# Mutating a nanobody against a MORN repeat-containing protein

The target, a MORN repeat-containing protein from Actinomycetes: MRTRARVGIVAAMATVLVGATSTAAYADYYTSGCRNAYNDSGGLDCWVMFWKDGIALGGGEFHAYGEHLFAYDSWADGRGVYVGATWWEGSYKHSNGFKLTSGANTSRTLDLGNIPEGTSVTFTSCQTDDGALLNCRTQTARA

The starting nanobody, numbered sequentially like the target: DVQLQASGGGSVQAGGSLRLSCVASQNISDFFYIGWYRQVPGSQRERVALIGRLFIDYAGSVEGRFTISRDNAKNSIYLQMNNLKPEDSAVYYCRAFRNNDYWGQGTQVTVSS

Backbone model:
Amino acid sequence: MRTRARVGIVAAMATVLVGATSTAAYADYYTSGCRNAYNDSGGLDCWVMFWKDGIALGGGEFHAYGEHLFAYDSWADGRGVYVGATWWEGSYKHSNGFKLTSGANTSRTLDLGNIPEGTSVTFTSCQTDDGALLNCRTQTARA
Amino acid sequence: DVQLQASGGGSVQAGGSLRLSCVASQNISDFFYIGWYRQVPGSQRERVALIGRLFIDYAGSVEGRFTISRDNAKNSIYLQMNNLKPEDSAVYYCRAFRNNDYWGQGTQVTVSS
Repeated sequence: MRTRARVGIVAAMATVLVGATSTAAYADYYTSGCRNAYNDSGGLDCWVMFWKDGIALGGGEFHAYGEHLFAYDSWADGRGVYVGATWWEGSYKHSNGFKLTSGANTSRTLDLGNIPEGTSVTFTSCQTDDGALLNCRTQTARA
Repeated sequence: DVQLQASGGGSVQAGGSLRLSCVASQNISDFFYIGWYRQVPGSQRERVALIGRLFIDYAGSVEGRFTISRDNAKNSIYLQMNNLKPEDSAVYYCRAFRNNDYWGQGTQVTVSS
């Protein structure tokens, strides 16, 4: 019944401190974009990739074909990757996502289920640090 | 246990061109990304160009001069390097990521002024 009290407090405090360090703390720490989906007419695939000192740290993707989220972590820097998607079907809001915190050289896919063709999907990817989300980037994808 | 074999390095005058190749021992269509880094002695490796499933990414210093491409049938990527400059001289490494991080042996590029 009560499921959020202590985790919320720790996450909020850590998030505030990390948020204050802002994007100015790192050069080259993200690139992002979208492109028309190869196997899904009208779909728009989107990606975010995180970088430090020219090294790819990890990233996230939304794939319109199969409606899934993908995250990967390619460097041992103590940070993970978050991916999330939000979309509307009529007045009903759908939201799903995950944190990949398994360490370097890992990946995970999440199937979002069927999303109506042509639906705008708000795709967000962030780095994670001890549960907090930081350096978040949002793209408008399309199923 | 993906093996990457880089080739195509050599010496060229400034303004010249070279084409690098990297052949993978396994199907590259499943890689999350693959591409090129370079290193000058005494410095860290720096990104040159990467090609992912959704993106192509270039370092600003090479954009417009270098082109990365992919041939899944040959399990290969290529780097076409045009209008080469002395500052492009480096050892070029092929890197791939699919569940693990893989690096090839380097190939030397030397650009004379």

All structures and binding outcomes here are computed predictions, not measurements.

## Y33K, F55K, F97D and N99S

With Y33K, F55K, F97D and N99S, the nanobody is expected to be a weaker binder than the starting template. In the template, Y33 of CDR1 rests against target M49, A56 and Y72 and hydrogen-bonds to S74. F55 of CDR2 covers target W47 and M49. In CDR3, F97 meets target Y72, S74 and N105, while N99 only grazes the surface. The mutant has no reliable pose, but putting three charges against these largely nonpolar patches is a likely cost.

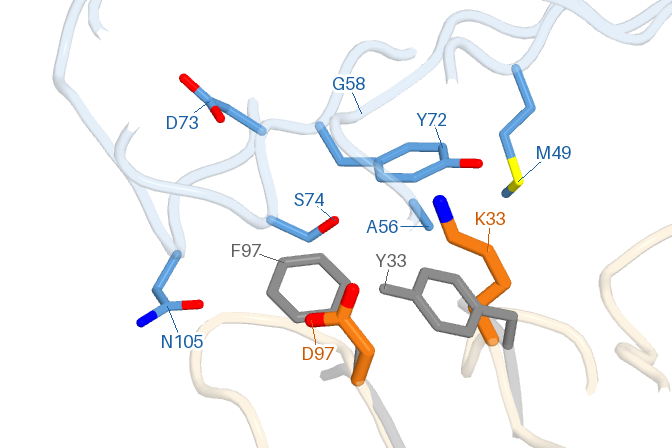
Y33K and F97D overlaid on the template's pose near target M49, Y72 and S74, with old side chains gray, new ones orange and target residues blue. Each close-up shows one of several predicted models, with close polar atoms joined by dashes; the description keeps to bonds found in a majority of the models.

## L50F, F55A, R95P and F97T

Combining L50F, F55A, R95P and F97T leaves predicted binding about the same. In CDR2, F50 takes over leucine's contact with target W51, and A55 keeps W47 but no longer reaches M49. In CDR3, P95 loses arginine's faint contacts and T97 merely brushes target S74. The pose shifts: binder Y37 meets target G54, and binder L54 gains a contact with H63 and a backbone hydrogen bond to R35. These gains may offset the lost rings. The template is unchanged.

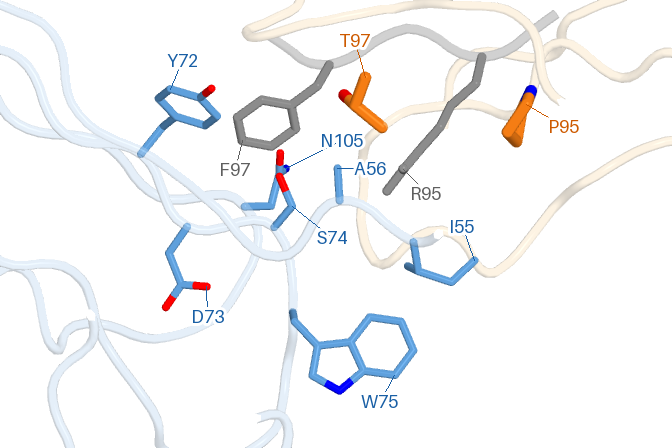
F97T and R95P near target A56, Y72, S74 and N105.

## F32Y, L54I and D57G

A weaker binder is expected from F32Y, L54I and D57G. The template's F32, in CDR1, lies against target F70, Y72 and S107. In CDR2, L54 touches target D45, W47 and E61, and D57 touches W51. The mutations add a hydroxyl, move a branch and remove a side chain. The mutant cannot be placed with confidence, so contacts do not show which matters.

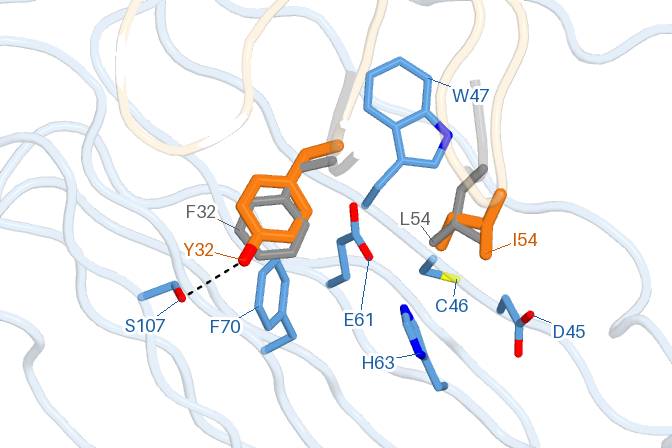
L54I and F32Y near target D45, W47, E61, F70 and S107.

## F32L, L50N and D57P

The mutant carrying F32L, L50N and D57P is expected to bind more weakly, and its pose is uncertain. Leucine offers target F70 and Y72 no aromatic face, asparagine puts a polar amide beside target W51, and proline constrains the CDR2 backbone. Any of these could contribute.

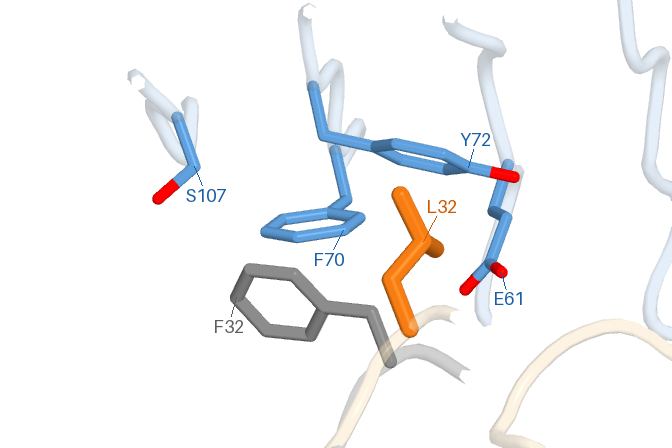
F32L overlaid on the template's pose near target F70, Y72 and S107.

## F55M and N99Q

F55M with N99Q is expected to make a weaker binder. No dependable pose emerges. Since binder N99 hardly engages the target, suspicion falls on exchanging the rigid ring at 55 for a flexible chain beside target W47 and M49, though the two effects are not separated.

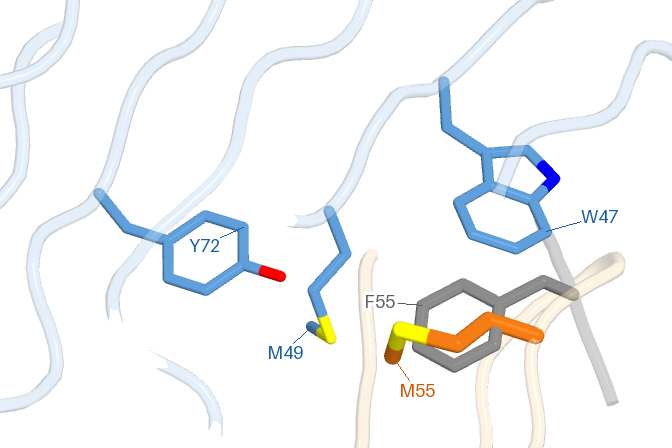
F55M near target W47, M49 and Y72.

## L54D, D57N and F97Q

Predicted binding weakens with L54D, D57N and F97Q, and the mutant finds no settled placement. In the template's pose, aspartate at 54 would face the target's acidic D45 and E61, so repulsion is plausible. The other mutations remove a charge beside target W51 and a ring beside target Y72.

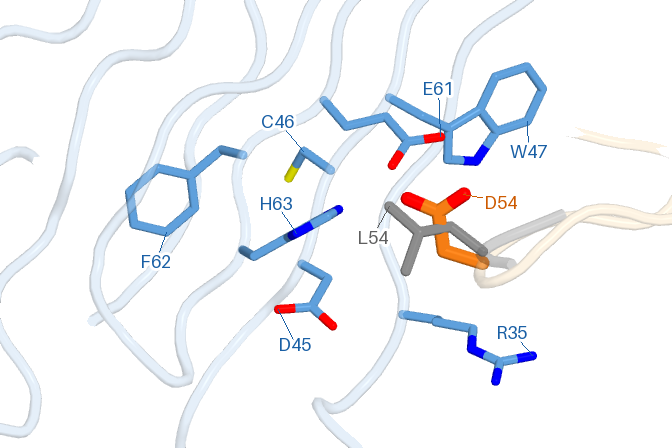
L54D overlaid on the template's pose near target D45, W47 and E61.

## F32W and F97N

Together, F32W and F97N are expected to give a stronger binder. W32 keeps phenylalanine's contacts with target F70, Y72 and S107 and extends to N105 and T106. N97 gives up the old ring's packing but hydrogen-bonds to target S74, and binder L54 now touches target H63. The larger indole seems to cover the aromatic patch more fully, including N105, which F97 used to touch. Both mutations enter the template.

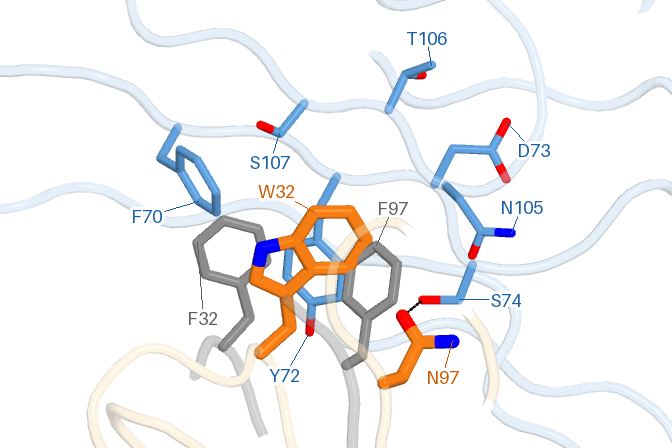
F32W and F97N near target F70, Y72, S74, N105 and T106.

## L54Y and N99Q

Adding L54Y and N99Q is expected to produce a much weaker binder, with no trustworthy pose. The template's L54 sits among target D45, W47, E61 and H63, where tyrosine may be too bulky. N99 only skims target N105, but N99Q has now appeared in both this mutant and an earlier weakened one, so it cannot be cleared.

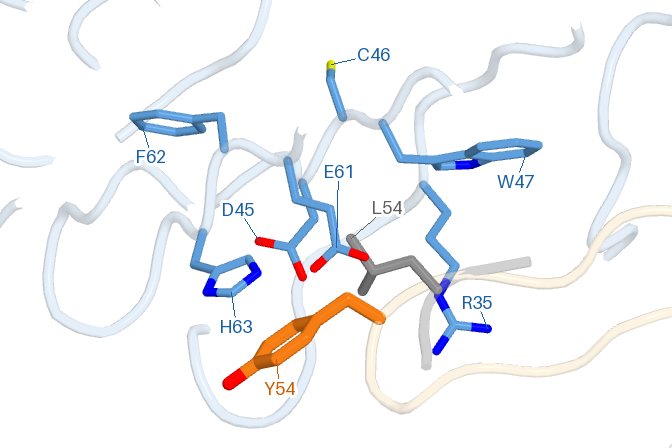
L54Y near target D45, W47, E61 and H63.

## L54V, F55V and N97R

With L54V, F55V and N97R, the nanobody is expected to be a much stronger binder. Both valines keep their predecessors' partners: target D45, W47, E61 and H63 for V54, and W47 and M49 for V55. The pose shifts, and the backbones of binder G52, V54 and V55 now hydrogen-bond to target R35. Smaller side chains may let CDR2 settle closer to that arginine.

R97 rests on target S74 and hydrogen-bonds to its backbone and to N105, which asparagine did not reach. Binder W32 gains target S74, and binder L50 gains M49. Meanwhile binder Y33 loses target A56 and S74, and binder R53 loses its salt bridge to E61, evidently an affordable trade. All three mutations are carried forward and share the credit.

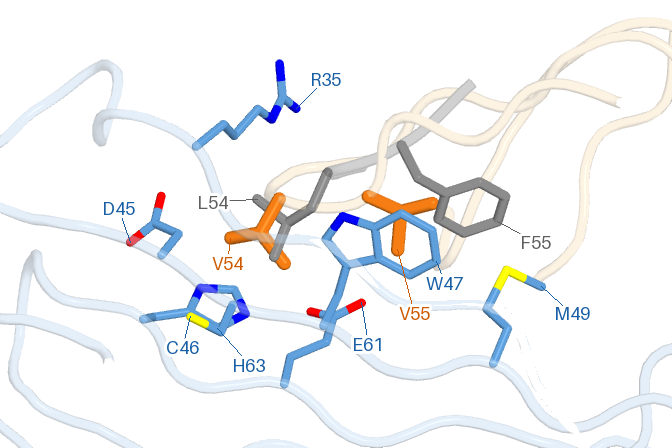
L54V and F55V near target R35, W47, M49 and E61.

## R98G, N99R, N100G and D101G

A stronger binder is expected from the CDR3 mutations R98G, N99R, N100G and D101G. Positions 98, 100 and 101 have no lasting target contact before or after. R99 gives up asparagine's hydrogen bond to the target N105 backbone and only brushes N105 and S107. Elsewhere, binder R53 gains a hydrogen bond to the backbone of target Y65. The contacts at the mutated positions do not explain the gain; altered loop flexibility might. This mutant becomes the template.

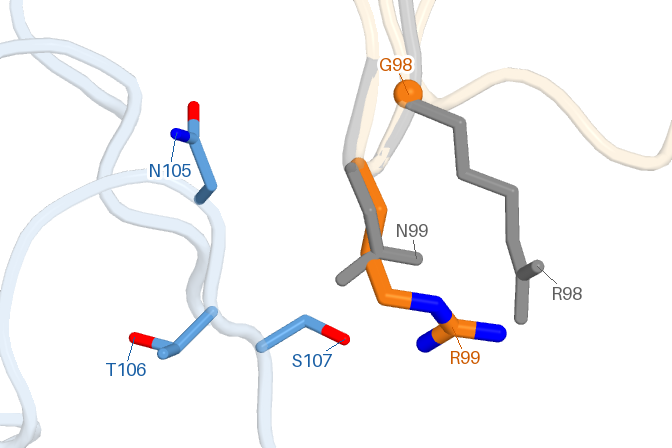
N99R and R98G near target N105, T106 and S107.

## W32F, V55F, R97F and R99N

Restoring starting residues through W32F, V55F, R97F and R99N is expected to give a much weaker binder. F32 retains only target F70, Y72 and S107. F55 still covers target W47 and M49 but lacks the backbone bond to R35. F97 packs against target Y72, S74 and N105 without arginine's hydrogen bonds, and N99 makes no steady contact. Binder Y33 regains target A56, while binder R53 loses its bond to Y65. Packing by phenylalanine apparently cannot replace the broad indole and the hydrogen bonds.

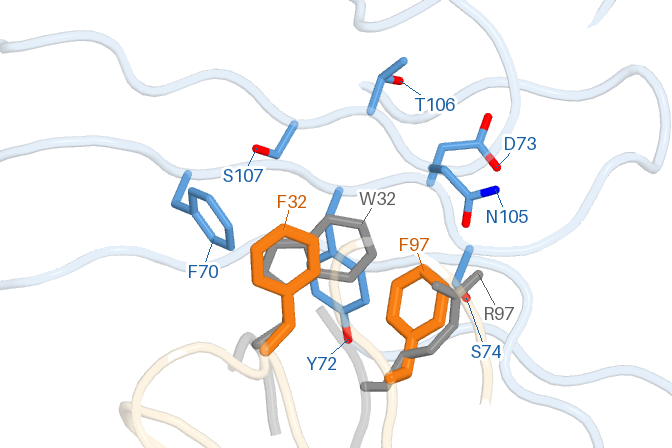
W32F and R97F near target F70, Y72, S74 and N105.

## V54H, I56W and R99S

V54H, I56W and R99S sharply weaken predicted binding. H54 gains a hydrogen bond to target D45 and still touches H63, but loses W47, E61 and the backbone bond to R35. In CDR2, W56 keeps isoleucine's contact with target R35 and adds R2, while S99 just grazes target N105. Binder R53 also loses target H63 and Y65, and binder V55 loses M49. The larger rings probably unseat CDR2, at a cost the new contacts do not repay.

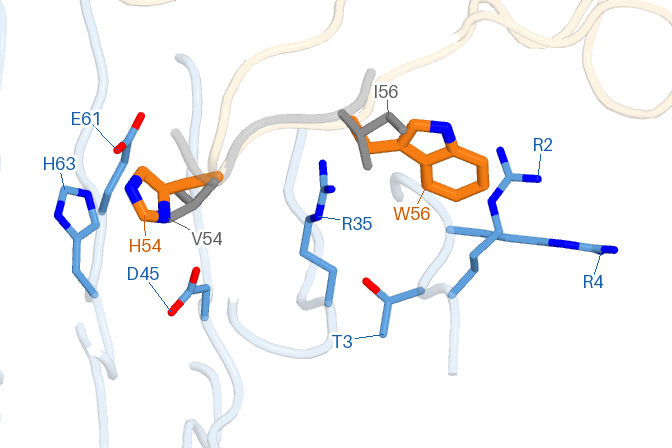
V54H and I56W near target R2, R35, D45 and H63.

## R53G and D57S

The mutant with R53G and D57S is expected to be a much weaker binder. G53 preserves the backbone bond to target R35 but loses arginine's packing on H63 and its bond to the Y65 backbone. The template's D57 now touches target W47 and both contacts and hydrogen-bonds to T31; serine keeps only W47. These side chains appear to anchor CDR2 on either side of the valines.

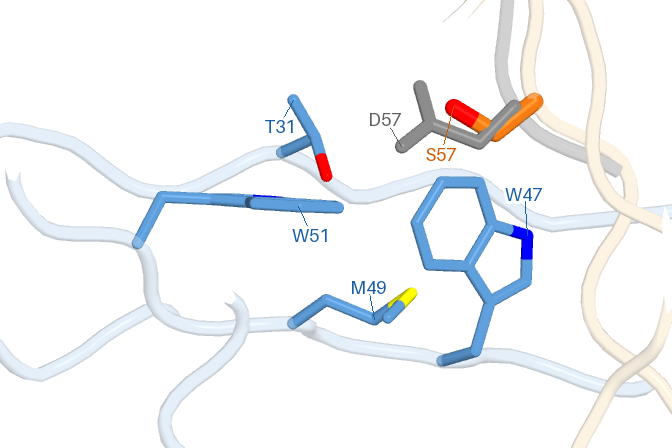
D57S near target T31, W47, M49 and W51.

## W32L, Y33I and R53D

A far weaker binder is expected from W32L, Y33I and R53D, and no convincing pose results. CDR1 loses the rings that cover target F70, Y72 and M49. Aspartate at 53 reverses the charge and is probably too short to reach target Y65 as arginine does.

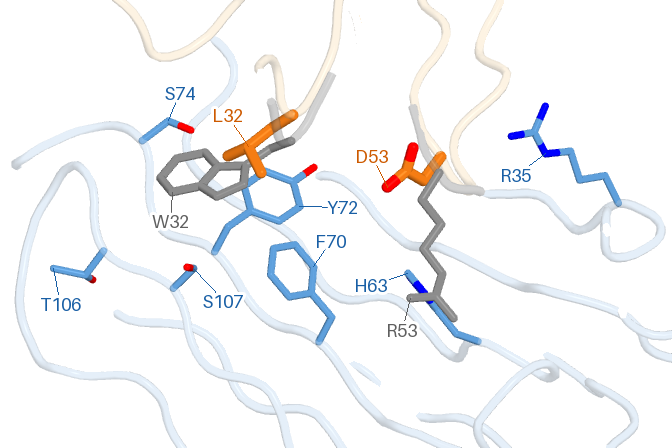
W32L and R53D near target R35, H63, F70 and Y72.

## Y33F and I56L

Y33F and I56L yield a binder expected to be about as strong as the template. F33 keeps target M49 and Y72 and adds A56, while L56 rests on target R35 as isoleucine does. The tyrosine hydroxyl therefore seems dispensable in this pose. The template is retained.

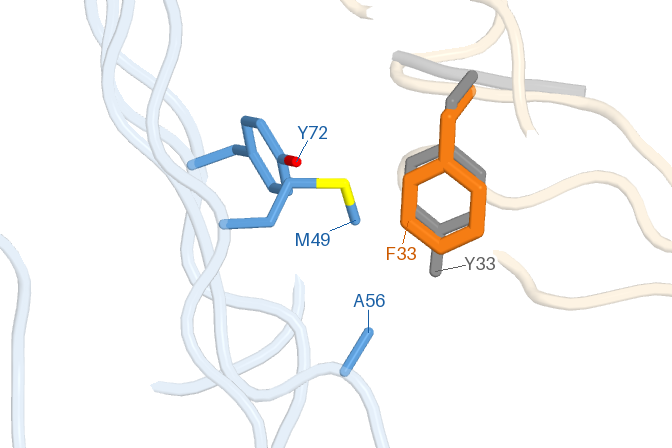
Y33F near target M49, A56 and Y72.

## The final design

The best design carries F32W, L54V, F55V, F97R, R98G, N99R, N100G and D101G. It has a confidently predicted interface and is expected to be a much stronger binder than the starting nanobody.

Its sequence is: DVQLQASGGGSVQAGGSLRLSCVASQNISDFWYIGWYRQVPGSQRERVALIGRVVIDYAGSVEGRFTISRDNAKNSIYLQMNNLKPEDSAVYYCRARGRGGYWGQGTQVTVSS

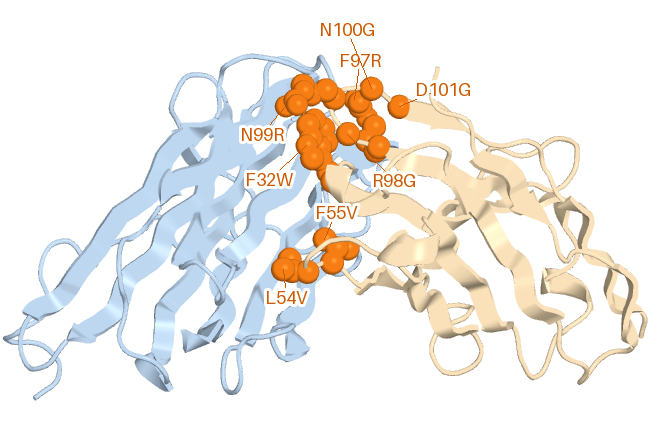
The whole final complex, with the target pale blue, the binder pale orange and side chains that differ from the start as orange spheres.

## What this target wants from a binder

In CDR1, the predictions favor tryptophan at 32, spread across target F70, Y72 and the N105 to S107 stretch, and an aromatic ring at 33 against M49 and Y72. In CDR2, they favor compact valines at 54 and 55 over target W47, with the backbone from 52 to 55 bonded to R35. Binder R53 and D57 add hydrogen bonds to target Y65 and T31, an aliphatic residue at 56 rests on R35, and binder R47 and L50 cover target W51. In CDR3, they favor arginine at 97, bonded to target S74 and N105, followed by a glycine-rich loop.

The predictions disfavor smaller residues at 32, nonaromatic ones at 33, rings or negative charge at 54, tryptophan at 56, and removing the side-chain bonds at 53 and 57. Every mutant combines several mutations, so each single-position preference remains an inference.